Mutational analysis of a minibinder against a Lactobacillaceae RNase H domain

The starting design was an 80-residue helical minibinder that lay across the strands and neighbouring loops of an RNase H type-1 domain-containing protein from Lactobacillaceae.

Target sequence: MYTLYTDAATQPQTGLSAGGILIIHDHQQTQVKTTLQATTNHQAEFETARIGFERLLAVVTDPAQATVLFYTDSQLVSDSLAKHYAKHYQSLVDALLQAQAPFQLVLTQWVPEKQNQGAHTLANQALHSAEGFK

Starting binder sequence: MLTAEELLEELEEEIDEAFKEAEETGESDHGFQSKAIKIALEIYDENSSVFTSKDEKEILLMVQSFDERYKRRLREKASQ

The predicted pose of the binder on its target:
Amino acid sequence: MYTLYTDAATQPQTGLSAGGILIIHDHQQTQVKTTLQATTNHQAEFETARIGFERLLAVVTDPAQATVLFYTDSQLVSDSLAKHYAKHYQSLVDALLQAQAPFQLVLTQWVPEKQNQGAHTLANQALHSAEGFK
Amino acid sequence: MLTAEELLEELEEEIDEAFKEAEETGESDHGFQSKAIKIALEIYDENSSVFTSKDEKEILLMVQSFDERYKRRLREKASQ
């Protein structure tokens, strides 16, 4: 069983976005920091989640036998996945659903931000690095 | 030592107890889902060597089934 946390950070004035991804399996962590093409917070949450599943696929030996618990603090991402629908973000939802498809089963749970601190910290670190600021 | 089948039965009983408590206390759908997943992970983590990948799928399908039932109960109450 794999656990995946994702979160995104967006600089509202510039639209610069970055993502944090945390993969947990057998008490081992894989930490990923990435820059994003998204320019708004909602777009960044979808893009980070998609990249999270793509990175998970790269480390899983047999995805067709793998179960995934996916945690997000984005209510929009969680609701869109449950409905296979998002009025303004349908192409992002479809891409995310397609990234989930290789796995046997994905269960998505919404969590408050305080319960997503690992991914949140990684996203902020990625954003800080992308801004060229320390 | 319990078998995978016995552990899945125990899991169902524990989630069912959490479901009844959540109905009585008026728990949100996210609150109940969080409790159901916590129960499932506690049993899974303590007994992971007993479970196959098929059993892992069954564990998460059970959580989904209870979550869908709880959301239905909340919608039924809101429409009255």
């Amino acid at each position: 069983m794999y656990t995946l946390y994702t979160d995104a950070a967006t600089q509202p004035q510039t639209g610069l976005s970055a993502g944090g991804i945390l993969i947990i399996h057998d008490h081992q962590q894989t930490q990923v920091k990435t820059t994003l093409q998204a320019t708004t917070n909602h777009q960044a949450e979808f893009e980070t989640a998609r990249i999270g599943f793509e990175r998970l696929l790269a480390v899983v030996t047999d995805p067709a036998q793998a179960t995934v618990l996916f945690y997000t603090d984005s209510q929009l991402v969680s609701d869109s996945l449950a409905k296979h629908y998002a009025k303004h973000y349908q192409s992002l939802v479809d891409a995310l659903l397609q990234a989930q498809a290789p796995f046997q089963l994905v269960l998505t749970q919404w969590v408050p931000e305080k319960q997503n601190q690992g991914a949140h910290t990684l996203a902020n670190q990625a954003l800080h690095s992308a801004e060229g600021f320390k | 030592m319990l078998t995978a089948e016995e552990l899945l039965e125990e899991l169902e009983e524990e989630i069912d107890e959490a479901f009844k408590e959540a109905e009585e206390t008026g728990e949100s759908d996210h609150g109940f889902q969080s409790k159901a997943i916590k129960i499932a992970l506690e049993i899974y983590d303590e007994n992971s060597s007993v479970f196959t990948s098929k059993d892992e799928k069954e564990i998460l399908l059970m959580v989904q089934s209870f979550d869908e039932r709880y959301k239905r109960r909340l919608r039924e109450k809101a429409s009255q």

The binder's second helix ran from target W110 and Q109 across L107 and L69 to M1. Its third helix covered target M1, T67, L105 and L107 and reached the loop residues Q65 and Q104. All structures and binding outcomes here were computed, and none was measured. At each step a script mutated the parent, the best design so far; mutated positions always refer to the binder.

1. The mutations were T to K at position 25, away from the interface, and L to F at position 60, where leucine had touched target M1, T67, L105 and L107. The variant was predicted to engage the target more strongly and became the parent. F60 lay against target M1, T67 and L69, and binder L41 gained contact with M1. The ring may have suited this largely nonpolar patch, although its effect was not isolated.

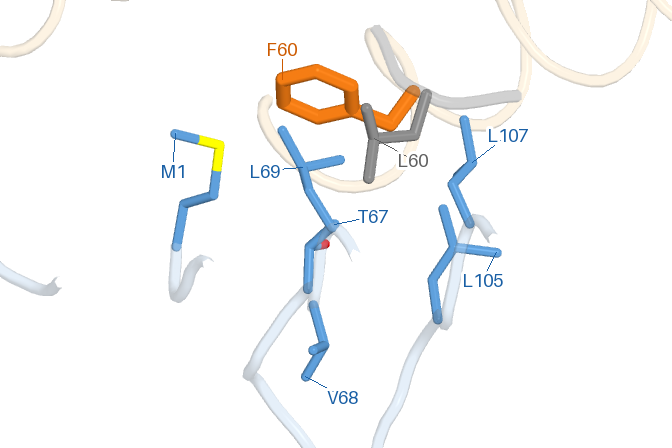
L to F at position 60 near target M1, T67, L69, L105 and L107, with the old side chain gray, the new one orange and target residues blue. In every panel, a dashed line is a polar contact in that particular model; only those that persist from model to model count as bonds in the text.

2. This step combined S to L at position 53, E to L at position 56 and F to Y at position 60. S53 had hydrogen-bonded to target Q65, E56 to target M1 and T67, and F60 had covered the nonpolar patch. The result was likely a far poorer binder, and the parent stayed. No reliable pose emerged. Leucine side chains cannot form hydrogen bonds, and tyrosine may have buried an unpaired hydroxyl.

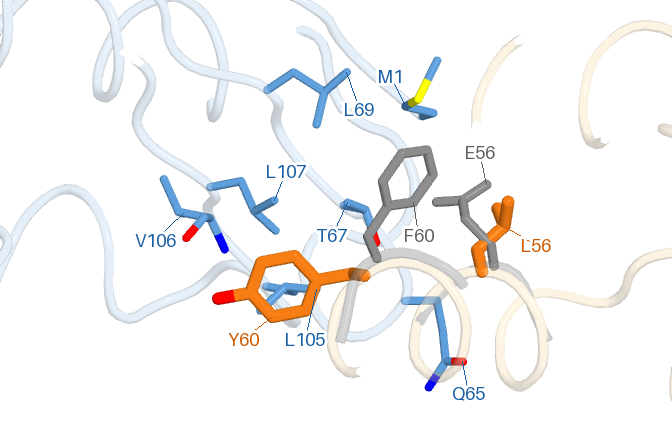
F to Y at position 60 and E to L at position 56, overlaid on the parent's pose near target M1, Q65, T67 and L69.

3. S to N at position 34 was paired with Y to R at position 44. S34 had grazed target Q109, and Y44 had rested on target M1. Together they greatly impaired predicted binding and were dropped. The variant could not be placed with confidence. A charged arginine plausibly made a poor partner for methionine, though the asparagine may also have contributed.

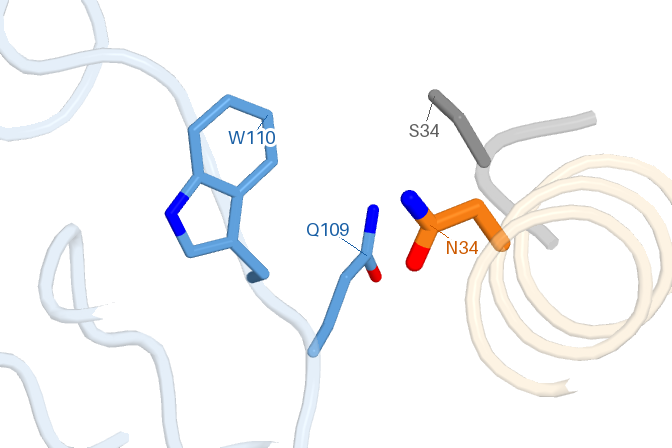
S to N at position 34, beside target Q109 and W110.

4. The mutations were I to V at position 37, S to G at position 53 and E to Y at position 56. I37 had touched target Q109, while S53 and E56 had hydrogen-bonded to target Q65, M1 and T67. The variant was predicted to bind far less strongly, so the parent remained. Its position on the target was unresolved. Removing the serine hydroxyl and glutamate carboxylate together may have released this end of the third helix.

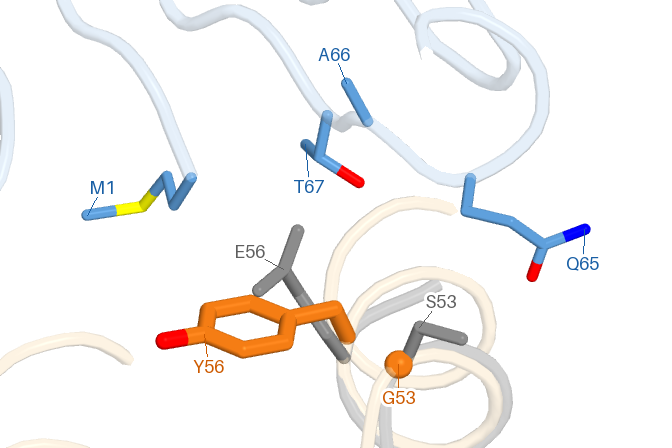
E to Y at position 56 and S to G at position 53, overlaid on the parent's pose near target M1, Q65 and T67.

5. Y to W at position 44 and E to Q at position 56 altered two residues touching target M1, of which E56 also bonded to the M1 backbone and to T67. This was likely a poorer binder than the parent and was not kept. W44 made no lasting contact, and Q56 touched target M1 and T67 without hydrogen-bonding to them. The larger ring perhaps fitted badly, and a neutral amide is a weaker acceptor than a carboxylate.

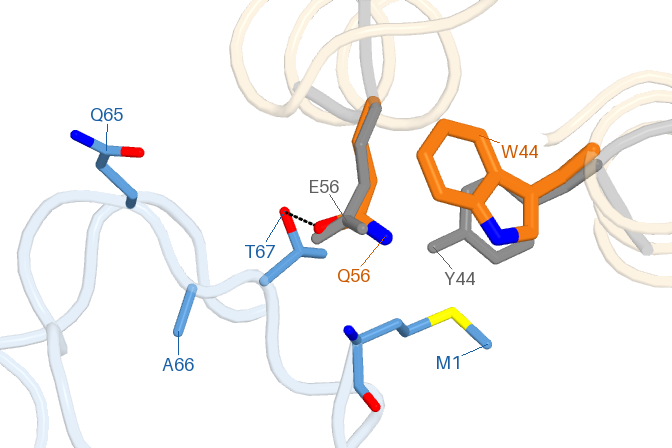
E to Q at position 56 and Y to W at position 44, near target M1, Q65 and T67.

6. This step introduced Q to F at position 33, E to K at position 56 and L to K at position 61. Q33 had bonded to the backbone of target T108, E56 to target M1 and T67, and L61 had leaned on target L105. The set severely impaired modelled binding and was discarded. No dependable complex was obtained. Each mutation offered a possible cause: a lost amide, a reversed charge, or a charge beside a leucine.

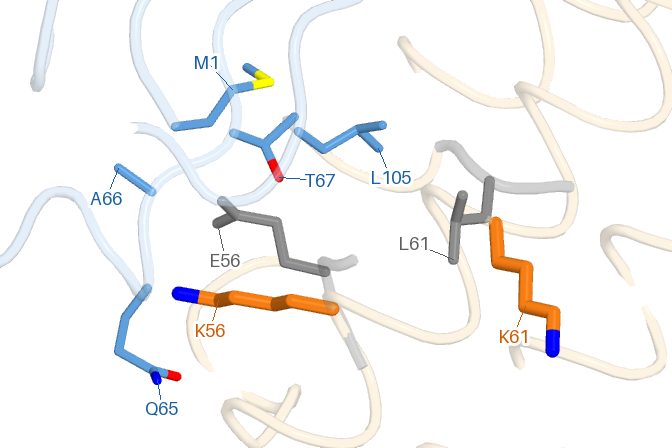
E to K at position 56 and L to K at position 61, overlaid on the parent's pose near target M1, T67 and L105.

7. F to Y at position 60 was combined with L to K at position 61, where the old residues had covered target M1, T67, L69 and L105. Predicted engagement was much weaker, and the parent was retained. The pose was again uncertain. With E56 intact, the loss suggested that this nonpolar surface tolerated added polarity poorly at one or both positions.

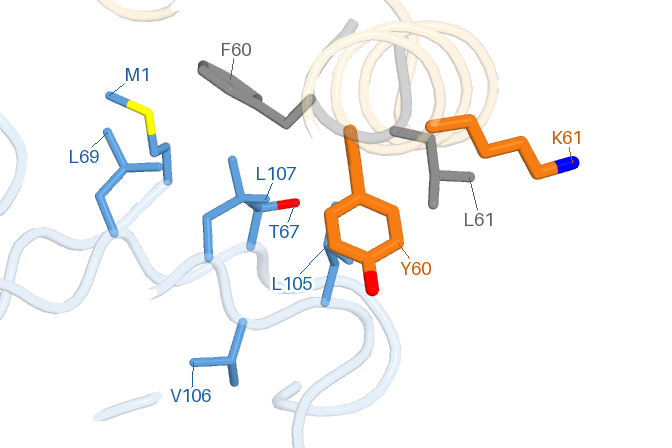
F to Y at position 60 and L to K at position 61, overlaid on the parent's pose near target M1, L69, L105 and L107.

8. The mutations were H to N at position 30, which had rested on target W110, and D to S at position 67, which had no stable contact. The variant was likely a far better binder and became the parent. N30 still touched target W110 and now hydrogen-bonded to its backbone and to Q109. Binder Q33 and the backbone of S34 also bonded to target Q109. This network probably explained the gain, since a compact amide can both donate and accept along a strand, but N30 was never tested alone.

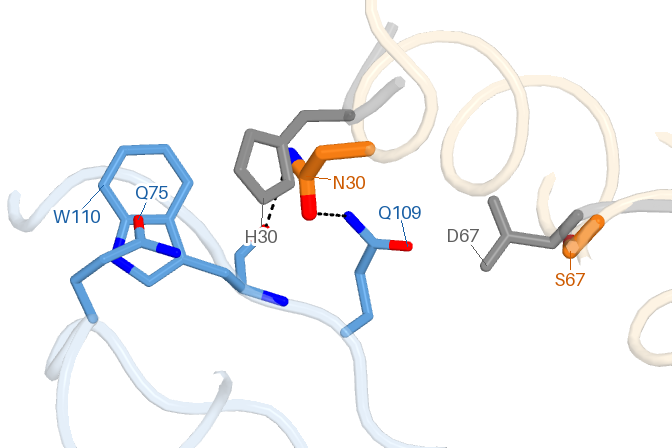
H to N at position 30 and D to S at position 67, with target Q75, Q109 and W110.

9. This step made Q to S at position 33, S to K at position 34 and Y to V at position 44. Q33 had bonded to target T108 and Q109, S34 to Q109, and Y44 had touched target M1. The mutations sharply impaired predicted binding and were rejected. No credible pose was found. Serine and valine may have been too short to reach their partners, and lysine may have crowded Q109.

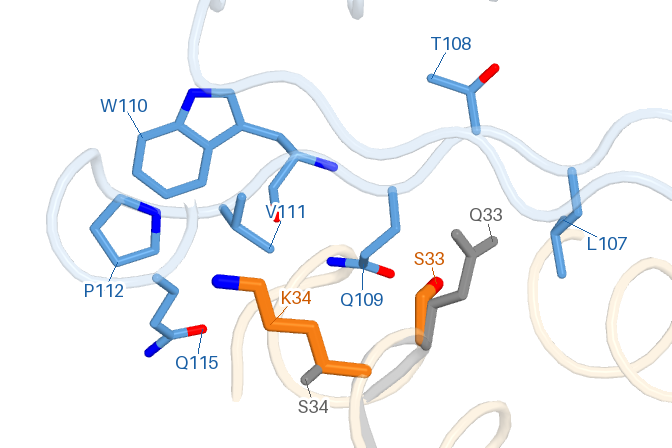
S to K at position 34 and Q to S at position 33, overlaid on the parent's pose near target T108, Q109 and W110.

10. E to K at position 13 and I to L at position 59, both without lasting target contact, accompanied F to I at position 60, which had touched target M1, T67 and L69. The variant was predicted to bind more strongly and became the parent. I60 kept those partners and added target L105 and L107, while binder L41 lost contact with M1 and E56 with T67. A branched aliphatic side chain may have nested better among the leucines, although the other mutations could have helped.

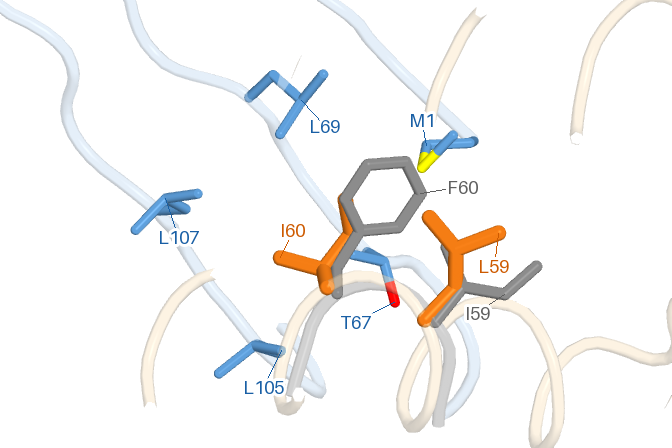
F to I at position 60 and I to L at position 59, near target M1, T67, L69, L105 and L107.

11. The mutations were E to Q at position 56, K to A at position 57 and L to K at position 61. The old residues had met target M1, Q104 and L105, respectively. The outcome was likely a much poorer binder, leaving the parent in place. The model gave no trustworthy pose. Q56 and K61 had each appeared in earlier losses, so the shortened side chain at position 57 could not be singled out.

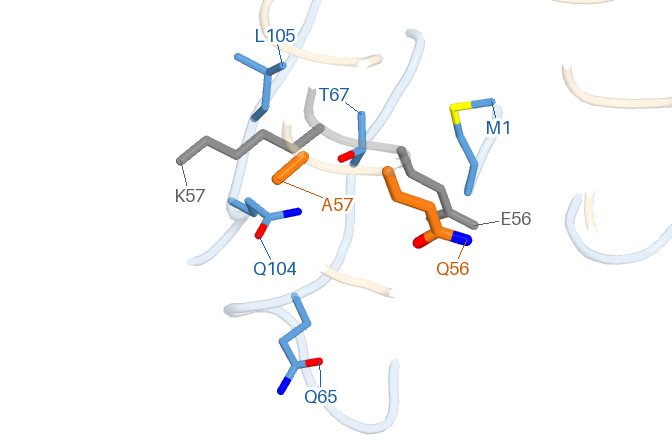
E to Q at position 56 and K to A at position 57, overlaid on the parent's pose near target M1, T67 and Q104.

12. Q to Y at position 33 was paired with S to D at position 34. Both old residues had bonded to target Q109, and Q33 had also bonded to T108 and touched L107. The pair greatly impaired computed binding and was dropped. No binding mode could be assigned with confidence. A bulky ring and a new charge plausibly disrupted the polar network.

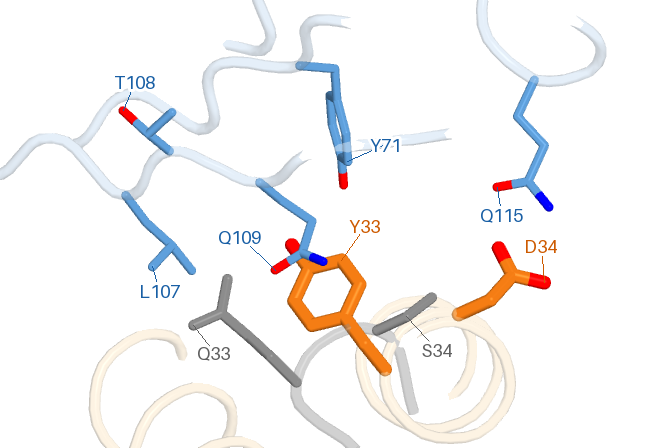
Q to Y at position 33 and S to D at position 34, near target L107, T108 and Q109.

13. This step made S to T at position 28, a loop residue off the interface, S to G at position 34 and I to V at position 60. The S34 backbone had bonded to target Q109, and I60 had spanned the nonpolar patch. The variant was predicted to bind about as strongly as the parent, which was kept. G34 only brushed target Q109, and V60 lost M1 but held T67, L69, L105 and L107. Valine apparently preserved the packing that mattered.

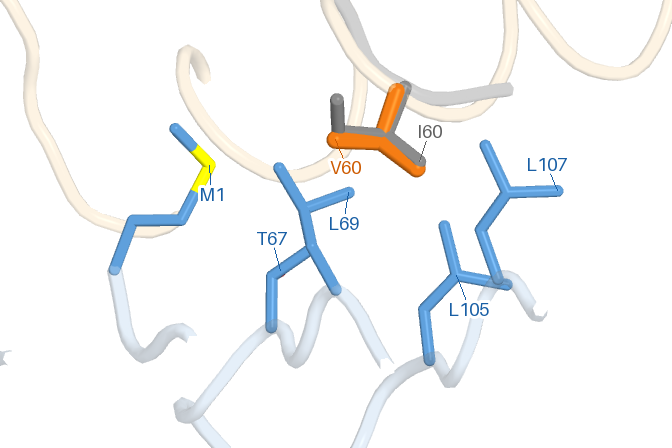
I to V at position 60, near target M1, T67, L69, L105 and L107.

14. S to G at position 34 and I to V at position 60, the partners of target Q109 and the nonpolar patch, were next applied without the loop mutation. The variant was likely on par with the parent and did not replace it. The contacts matched step 13, implying that the threonine at position 28 had mattered little.

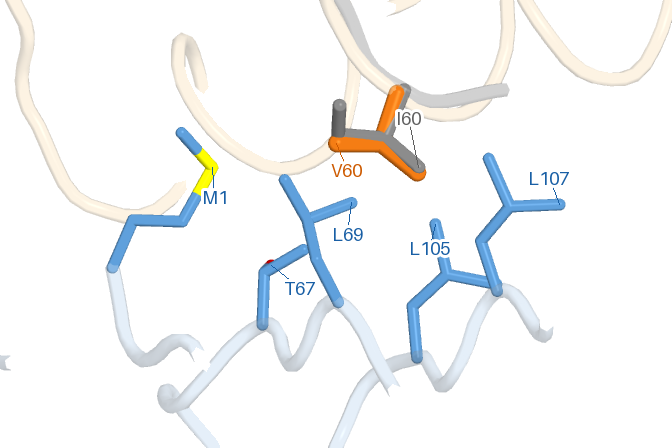
I to V at position 60, with target M1, T67, L69, L105 and L107 drawn around it.

15. The mutations were T to N at position 52, a loop residue without stable contact, and V to I at position 63, which had packed against target L107. They strongly impaired predicted binding and were discarded. I63 scarcely reached L107, binder N30 lost a bond to target Q109, and binder Q33 and S53 lost packing on L107 and Q65. The binder may have shifted, but the contacts did not explain so large a loss.

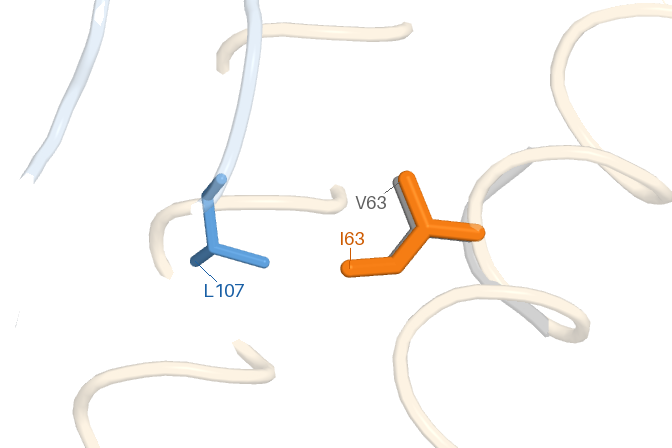
V to I at position 63 beside target L107, with the parent overlaid on the variant's pose.

16. S to T at position 34 was combined with K to I at position 57. S34 had bonded through its backbone to target Q109, and K57 had touched target Q104. The variant was predicted to engage the target less strongly and was not kept. T34 bonded to Q109, I57 added target T67, and binder Q64 bonded to the backbone of target V106. However, binder N30 lost its backbone-mediated bonds to Q109 and W110, and S53 its packing on Q65, which perhaps outweighed the gains.

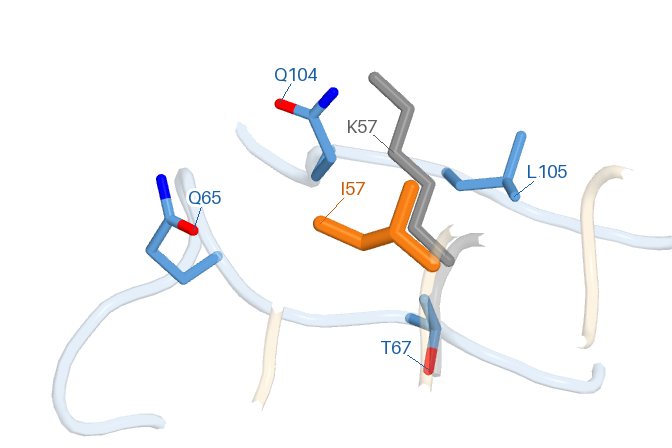
K to I at position 57, near target Q65, T67, Q104 and L105.

17. This step introduced S to G at position 34, K to R at position 35 and R to K at position 72. Only S34 had held a steady contact, with target Q109. The variant was likely on par with the parent, which stayed. G34 again only grazed Q109, and the other two residues remained off the interface, suggesting that the serine was dispensable.

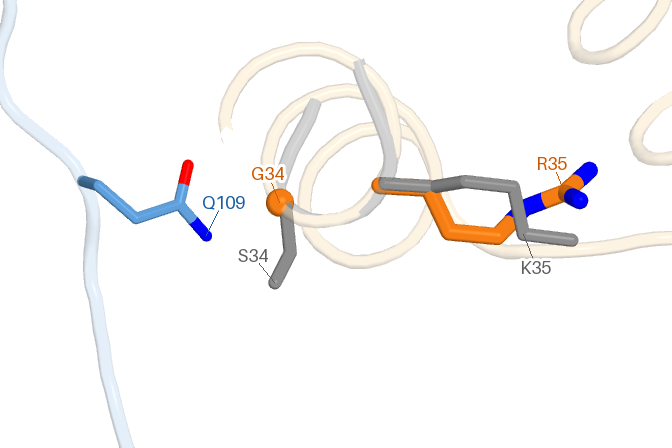
S to G at position 34 and K to R at position 35, near target Q109.

The best design was that of step 10, carrying K13, K25, N30, L59, I60 and S67. It had a confidently modelled interface and was predicted to bind far better than the starting design.

Final binder sequence: MLTAEELLEELEKEIDEAFKEAEEKGESDNGFQSKAIKIALEIYDENSSVFTSKDEKELILMVQSFSERYKRRLREKASQ

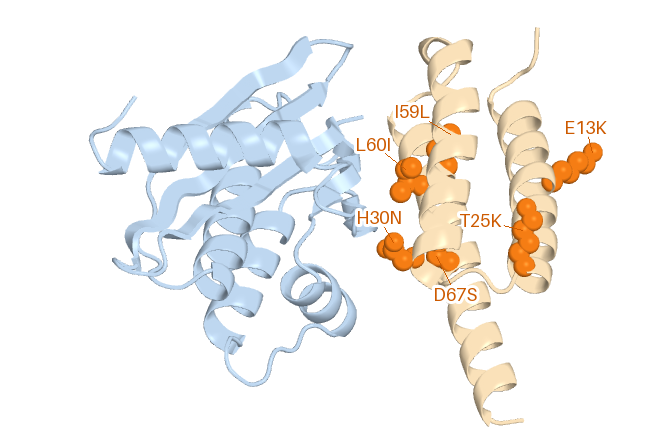
The final complex, with the target pale blue, the binder pale orange and side chains differing from the start as orange spheres.

For this target, the predictions favored a nonpolar centre with hydrogen bonds at both ends, although mutations always came in groups and individual assignments remained inferences. At the centre, they favored isoleucine or valine at binder position 60 over target T67, L69, L105 and L107, flanked by the retained I37, L41, L61 and V63. At one end, target T108, Q109 and W110 were best served by the amides of binder N30 and Q33, with a small serine or glycine at position 34. At the other, the predictions favored keeping binder Y44 and E56 against target M1, S53 against Q65 and K57 against Q104. They argued against replacing Q33, Y44 or E56, enlarging position 34, placing tyrosine at position 60 or lysine at position 61, and combining asparagine at position 52 with isoleucine at position 63.